# Fitting a helical minibinder to a chemotaxis protein

How does a binder grip a surface where greasy and charged groups sit side by side? The target, a chemotaxis protein from Alphaproteobacteria, presents helices that mix alanines and larger nonpolar side chains with hydroxyls, acids and arginines, along with a loop bearing a phenylalanine. A binder has to cover the nonpolar parts while leaving the polar groups either a partner or access to water.

Target sequence: MTLTPQTATNRIIRELCESETELDRTLARSASLLATIAQSRVDAGASFADGQVAIMRLVRSISSLTDARADLARTHGELRRIGEERADVILPHESTGSLEAIDSDLAAQAA

Starting minibinder, 93 residues: SSSEEELKESDEFMKEILKEAKKNAASFKEQIEDEEDMSDDQRKSLAKKINPVFNALKAAVKSFGKLAGNPKAEEYIEEIQEEKDEVLEEVNS

All structures and binding outcomes here are computed predictions, and none comes from an experiment. Each variant is made from the best design so far and compared with it, and every substitution is in the binder.

## 1. L46R, K49F and F64W

Together, L46R, K49F and F64W are expected to leave binding about as it is. All lie in the binder's second helix. Phe49 gives up a salt bridge to target Asp24 for broader packing, while binder Arg46 forms a new one with target Glu94. Binder Trp64 stays against target Phe48 and Ile55 and hydrogen-bonds to the Phe48 backbone. The pose shifts, gains and losses may cancel, and the substitutions are not kept.

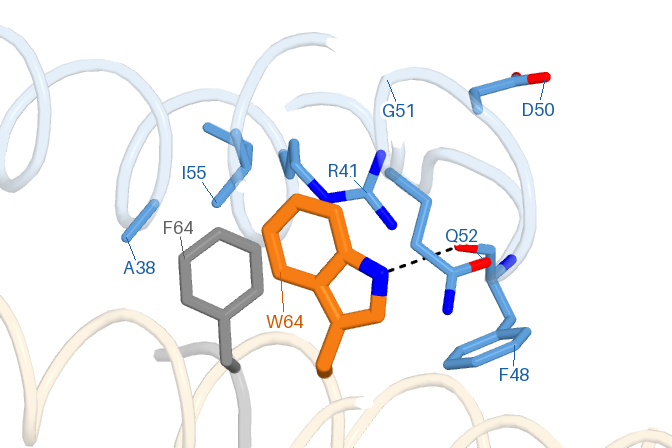
F64W near target Arg41, Phe48, Gln52 and Ile55, with the old side chain gray, the new one orange and target residues blue. Only one of the repeated predictions is pictured each time, with dashes for its possible hydrogen bonds; the discussion ignores those that don't recur across predictions.

## 2. E9T, D34Q and E36P

When E9T, D34Q and E36P are introduced, predicted binding holds steady. In the binder's first helix, Thr9 meets target Phe48 more fully than glutamate does. Binder Gln34 retains a hydrogen bond to target Arg80, made through its backbone, and loop position 36 has no lasting contact before or after. The starting design stays.

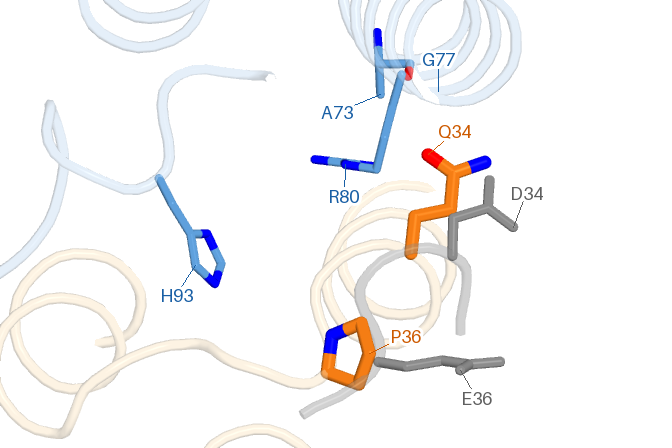
D34Q and E36P with target Ala73, Gly77, Arg80 and His93.

## 3. S45H

S45H, placed in the best design so far, leaves modelled binding where it was. Neither serine nor histidine at this second-helix position touches the target consistently, so the added ring apparently has little to work with. It is not carried forward.

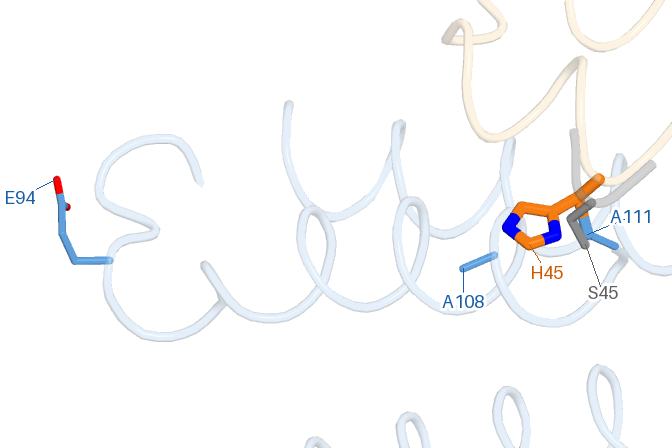
S45H with target Glu94, Ala108 and Ala111.

## 4. Q42E

The Q42E variant looks like an improvement in predicted binding. Position 42, in the binder's second helix, makes no sustained target contact as either glutamine or glutamate, so the contacts do not explain the gain. The added negative charge might affect helix stability or longer-range electrostatics. This variant becomes the best design so far.

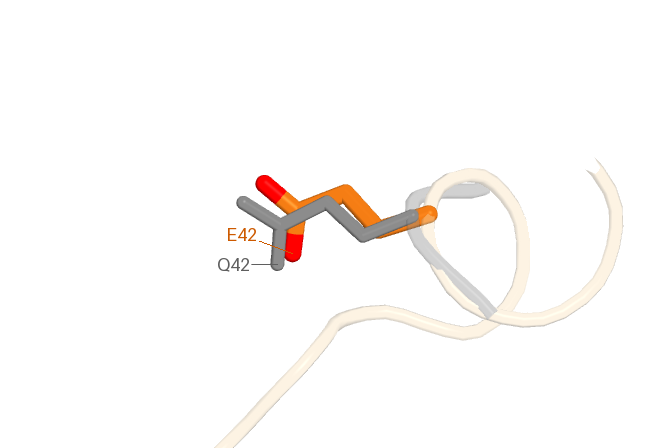
Q42E, with the old binder laid onto the new pose and no target residue close enough to draw.

## 5. A56L

A56L makes the binder bind far worse in the prediction. Ala56, in the binder's second helix, nestles against target Ala31 and Leu34. With leucine there, the complex cannot be modelled reliably, so there are no new contacts to read. The likely cause is crowding, since closely approaching helices may have room for a methyl group and little more. Alanine stays.

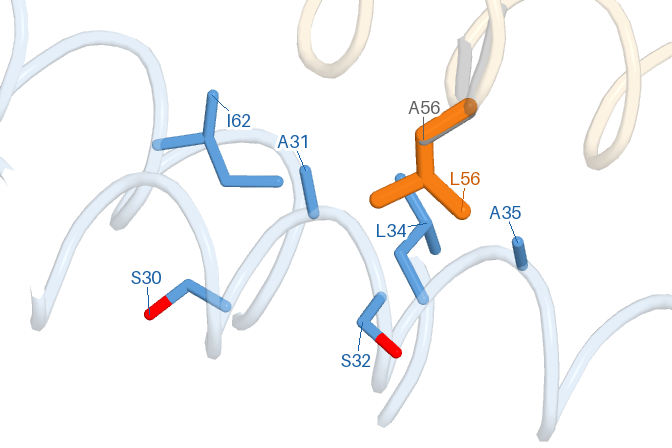
A56L laid onto the earlier design's pose, near target Ala31, Leu34, Ala35 and Ile62.

## 6. Q31V

Q31V is expected to leave binding essentially unchanged. Gln31, in the binder's first helix, hydrogen-bonds to target Arg69 and rests against Ala73. Valine's side chain cannot form that bond and touches target Ala70 instead. The bond may be worth little because water competes for exposed polar groups. Gln31 is retained.

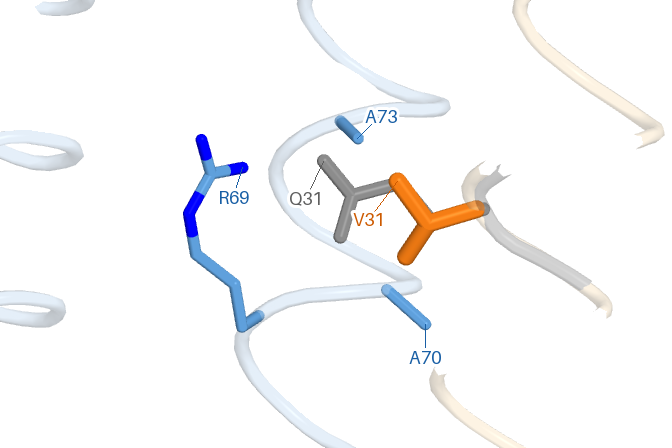
Q31V with target Arg69, Ala70 and Ala73.

## 7. E20S

When E20S is introduced, predicted binding declines sharply. From the binder's first helix, Glu20 lies against target Val59 and hydrogen-bonds to target Ser63. Serine only grazes target Ile62 and Ser63, suggesting that it lacks the necessary reach. The pose shifts, and binder Asn24 also loses its bond to target Ser63. New contacts, including a salt bridge from binder Lys23 to target Asp67, do not compensate, and Glu20 stays.

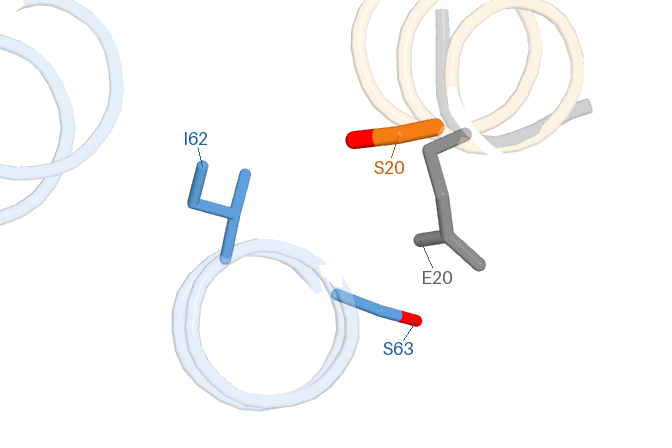
E20S near target Ile62 and Ser63, with the old binder laid onto the new pose.

## 8. E6I

E6I, placed in the best design so far, leaves computed binding about the same. Early in the binder's first helix, both side chains lean on target Phe48. Glutamate has nonpolar methylene groups behind its charged tip, and these may already supply what this contact needs. The substitution is not kept.

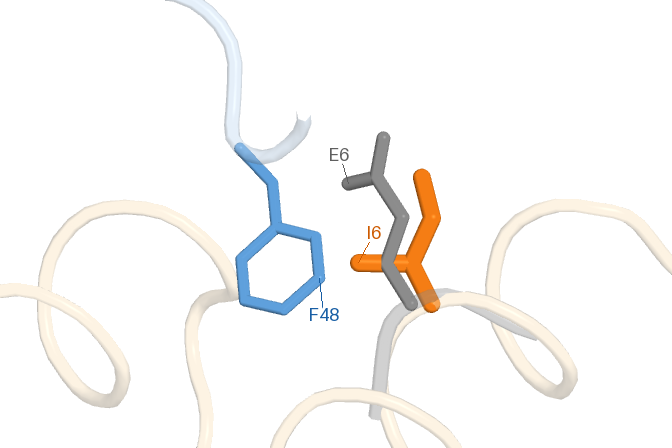
E6I beside target Phe48.

## 9. A68G

The A68G variant looks like a step backward in predicted binding. Ala68, in the binder's second helix, sits against target Phe48, which glycine hardly reaches. The pose shifts, with binder Glu16 and Ile17 losing target Met56 while binder Phe13 changes partners. Removing the methyl group probably costs packing, and glycine's flexibility may also loosen the helix. Alanine is retained.

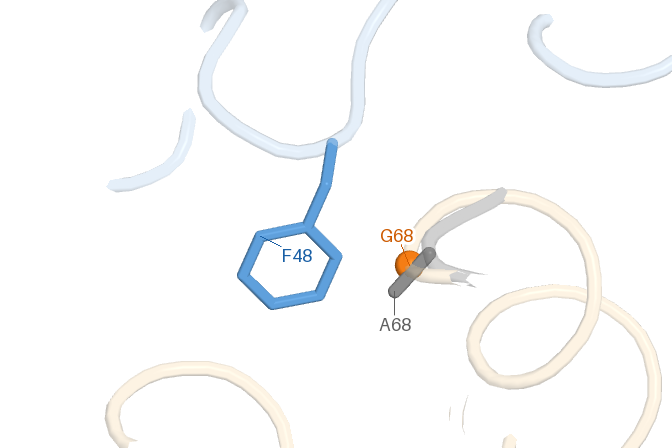
A68G beside target Phe48, with the old binder laid onto the new pose.

## 10. K66M

K66M makes the modelled binding weaker. Both side chains reach target Val42 from the binder's second helix, so the local contact offers no explanation. The pose does shift: salt bridges form elsewhere, but binder Glu9 leaves target Phe48, and binder Glu16 and Ile17 leave target Met56. That exchange may be unfavorable. Binder Lys66 stays.

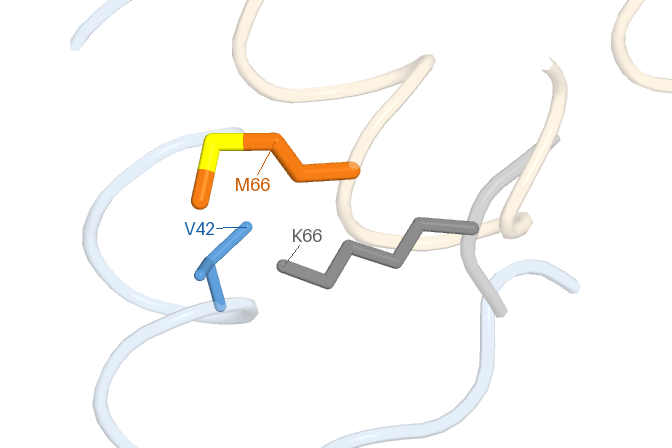
K66M beside target Val42.

## 11. F64Y

F64Y is expected to leave binding as it is. Binder Phe64 sits among target Phe48, Gln52, Ile55 and Met56, and tyrosine keeps these neighbors except for Met56. Together with the earlier tryptophan variant, this suggests that the site accommodates different aromatic rings, with no evident reward for a hydroxyl. Phenylalanine remains.

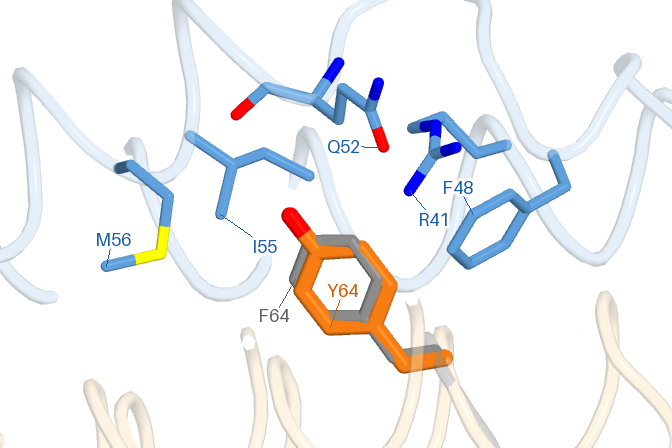
F64Y with target Arg41, Phe48, Gln52, Ile55 and Met56.

## 12. Q31W, K49L and L67Q

When Q31W, K49L and L67Q are introduced, predicted binding holds steady. Binder Trp31 trades a hydrogen bond for packing across target Arg69, Ala70 and Ala73. Binder Leu49 loses the salt bridge to target Asp24 but also removes a positive charge near target Arg69. Binder Gln67 swaps packing against target Arg41 and Phe48 for a hydrogen bond to Arg41. These trades may offset one another, and none is carried forward.

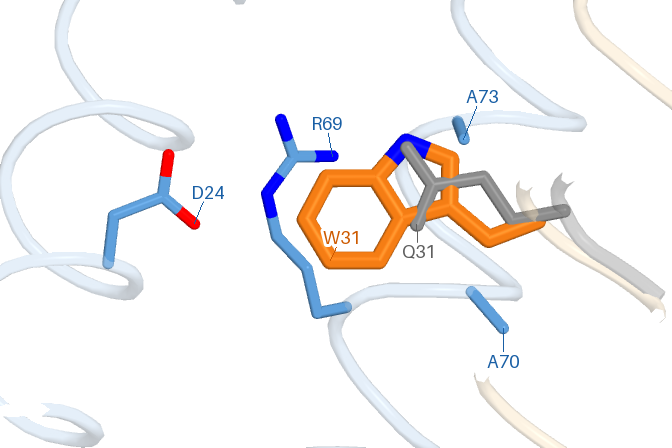
Q31W with target Asp24, Arg69, Ala70 and Ala73.

## 13. I17V, D34G and L57K

I17V, D34G and L57K, placed in the best design so far, shift predicted binding strongly for the worse. In the binder's first helix, Ile17 contacts target Met56 and Val59, whereas valine only brushes Val59. Binder Gly34 loses aspartate's salt bridge to target Arg74.

In the binder's second helix, Leu57 also touches target Val59, but lysine instead bonds with target Ser63, Thr66 and Asp67 in a different pose. Putting a charge into a nonpolar contact plausibly drives the rearrangement, although no variant isolates it. All are discarded.

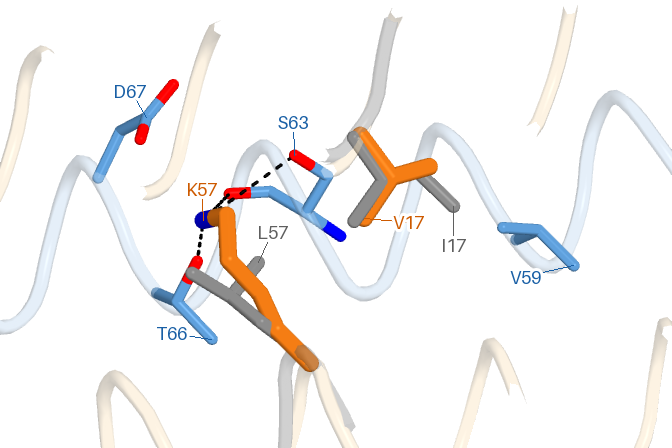
L57K and I17V near target Val59, Ser63, Thr66 and Asp67, with the old binder laid onto the new pose.

## 14. E20M, A60N and L67I

The variant with E20M, A60N and L67I looks like a large step backward in the prediction. Binder Met20 still touches target Ser63 but loses the hydrogen bond, as serine does. Replacing binder Ala60 with asparagine puts a larger, polar group beside target Leu34, where it bonds to the target backbone. Binder Ile67 adds contacts with target Ala38 and Val42.

Meanwhile, the binder's first helix loses contacts with target Phe48 and Met56. The missing hydrogen bond and crowding at binder position 60 are both plausible causes. The variant is dropped.

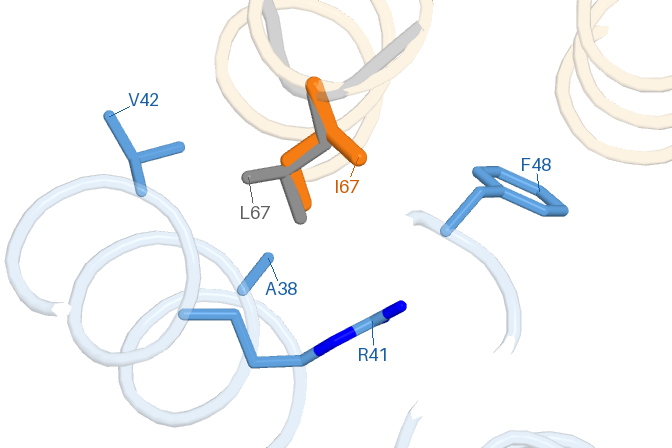
L67I near target Ala38, Arg41, Val42 and Phe48, with the old binder laid onto the new pose.

## 15. E30V, P52R and S63F

E30V, P52R and S63F together make computed binding worse. Val30, in the binder's first helix, loses glutamate's salt bridge to target Arg74. In the binder's second helix, position 52 only skims the target as proline or arginine, and Phe63 meets the same target Ala38 that serine does. The lost charge pair or the added bulk could be responsible, but their effects cannot be separated. None is kept.

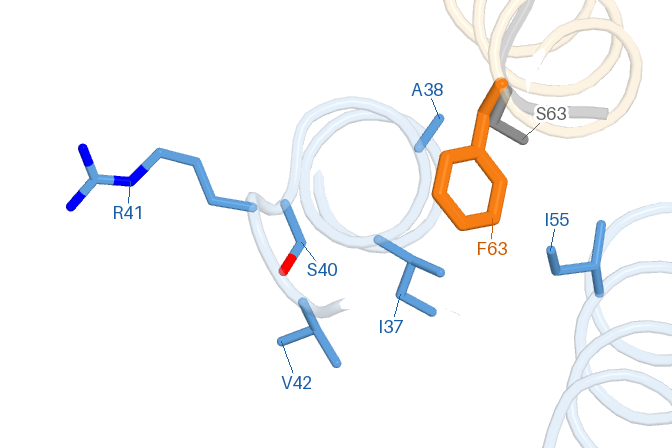
Binder S63F near target Ile37, Ala38, Arg41 and Val42.

## 16. I17V, D34A and A59L

I17V, D34A and A59L together are expected to improve binding. Ala59, in the binder's second helix, scarcely reaches target Ala35 and Ala38, while leucine settles against both. Binder Ala34 gives up the salt bridge to target Arg74 but lies against Ala73 and Arg74, and binder Glu35 gains a bridge to target Arg69. Binder Val17 keeps target Met56 and loses Val59.

Leucine may fill spare room above the target's alanines, and alanine generally suits a helix better than aspartate, but the credit belongs to the combination. All three join Q42E in the best design so far.

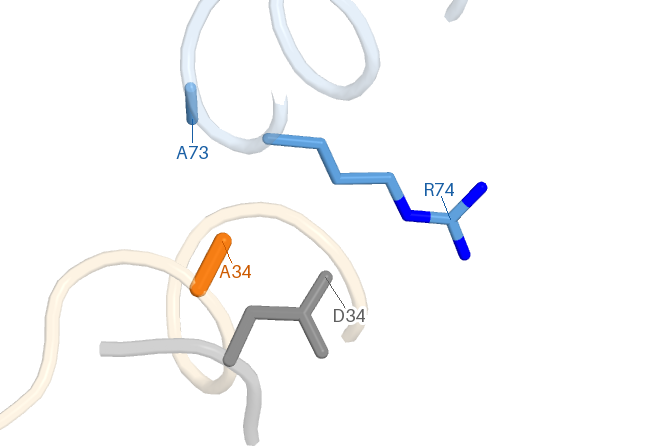
D34A with target Ala73 and Arg74.

## 17. E16Y

When E16Y is introduced, modelled binding holds steady. Glu16, in the binder's first helix, touches target Met56 and pairs with target Arg60. Tyrosine loses that salt bridge but covers target Met56 and Val59 and hydrogen-bonds to the Met56 backbone. The exchange appears roughly even, and glutamate stays.

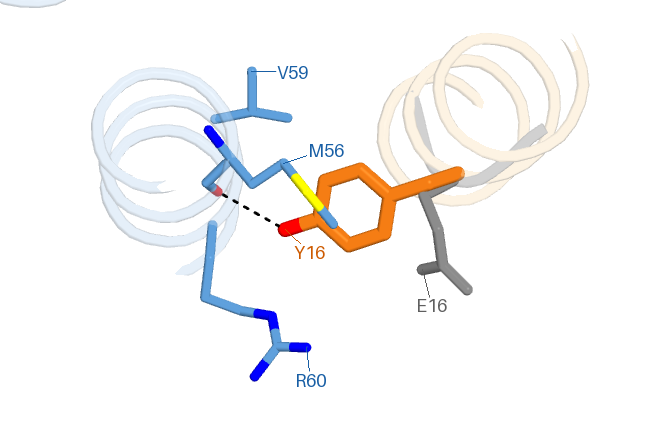
E16Y with target Met56, Val59 and Arg60.

## 18. F28L

F28L, placed in the best design so far, leaves predicted binding where it was. Phe28, in the binder's first helix, touches target Leu27 and Thr66, while leucine makes no persistent contact. The ring's contacts therefore seem to contribute little. The substitution is not kept.

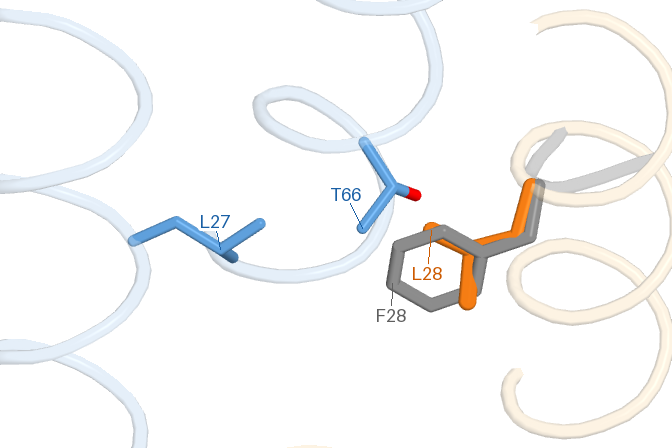
F28L with target Leu27 and Thr66.

## What this target wants from a binder

The best design overall comes from variant 16. It carries I17V, D34A, Q42E and A59L, has a confidently modelled interface, and is predicted to bind far better than the starting design.

Final sequence: SSSEEELKESDEFMKEVLKEAKKNAASFKEQIEAEEDMSDDERKSLAKKINPVFNALKLAVKSFGKLAGNPKAEEYIEEIQEEKDEVLEEVNS

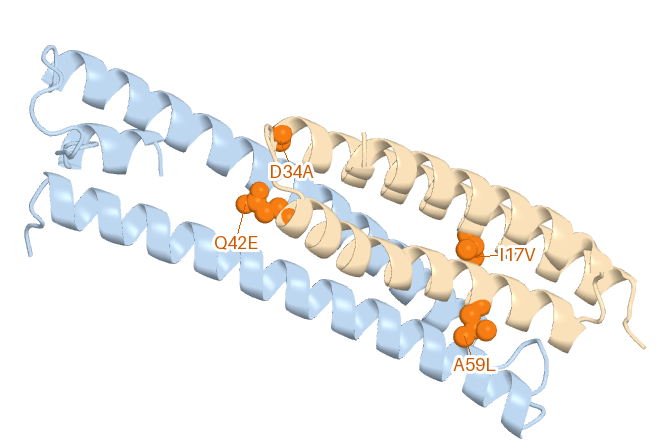
The final complex, with the target pale blue, the binder pale orange and side chains that differ from the start shown as orange spheres.

The predictions favor a pair of helices that cover the target's nonpolar patches. Binder Phe13, Phe64, Leu67 and Ala68 gather around target Phe48, while binder Val17 and Leu57 meet target Met56 and Val59, respectively. Binder position 64 accepts different aromatic rings, and position 68 does better with alanine than glycine. Size appears to matter along the target helix running from Ala31 to Ala38: the favored binder keeps alanine at 56 and, on less direct evidence, at 60, yet has room for leucine at 59.

Among the binder's polar residues, the predictions favor Glu20, which reaches target Ser63 for a hydrogen bond, as well as Lys66 and Glu42 for less evident reasons. Binder positions 6, 16, 28, 31 and 45 tolerate the substitutions tried, without predicted gain.

The clearest changes to avoid in the binder are bulk at 56, a short side chain at 20, glycine at 68 and methionine at 66. Combined variants also suggest caution about adding charge at 57, enlarging 60 or 63, and removing the salt bridge from binder Glu30 to target Arg74.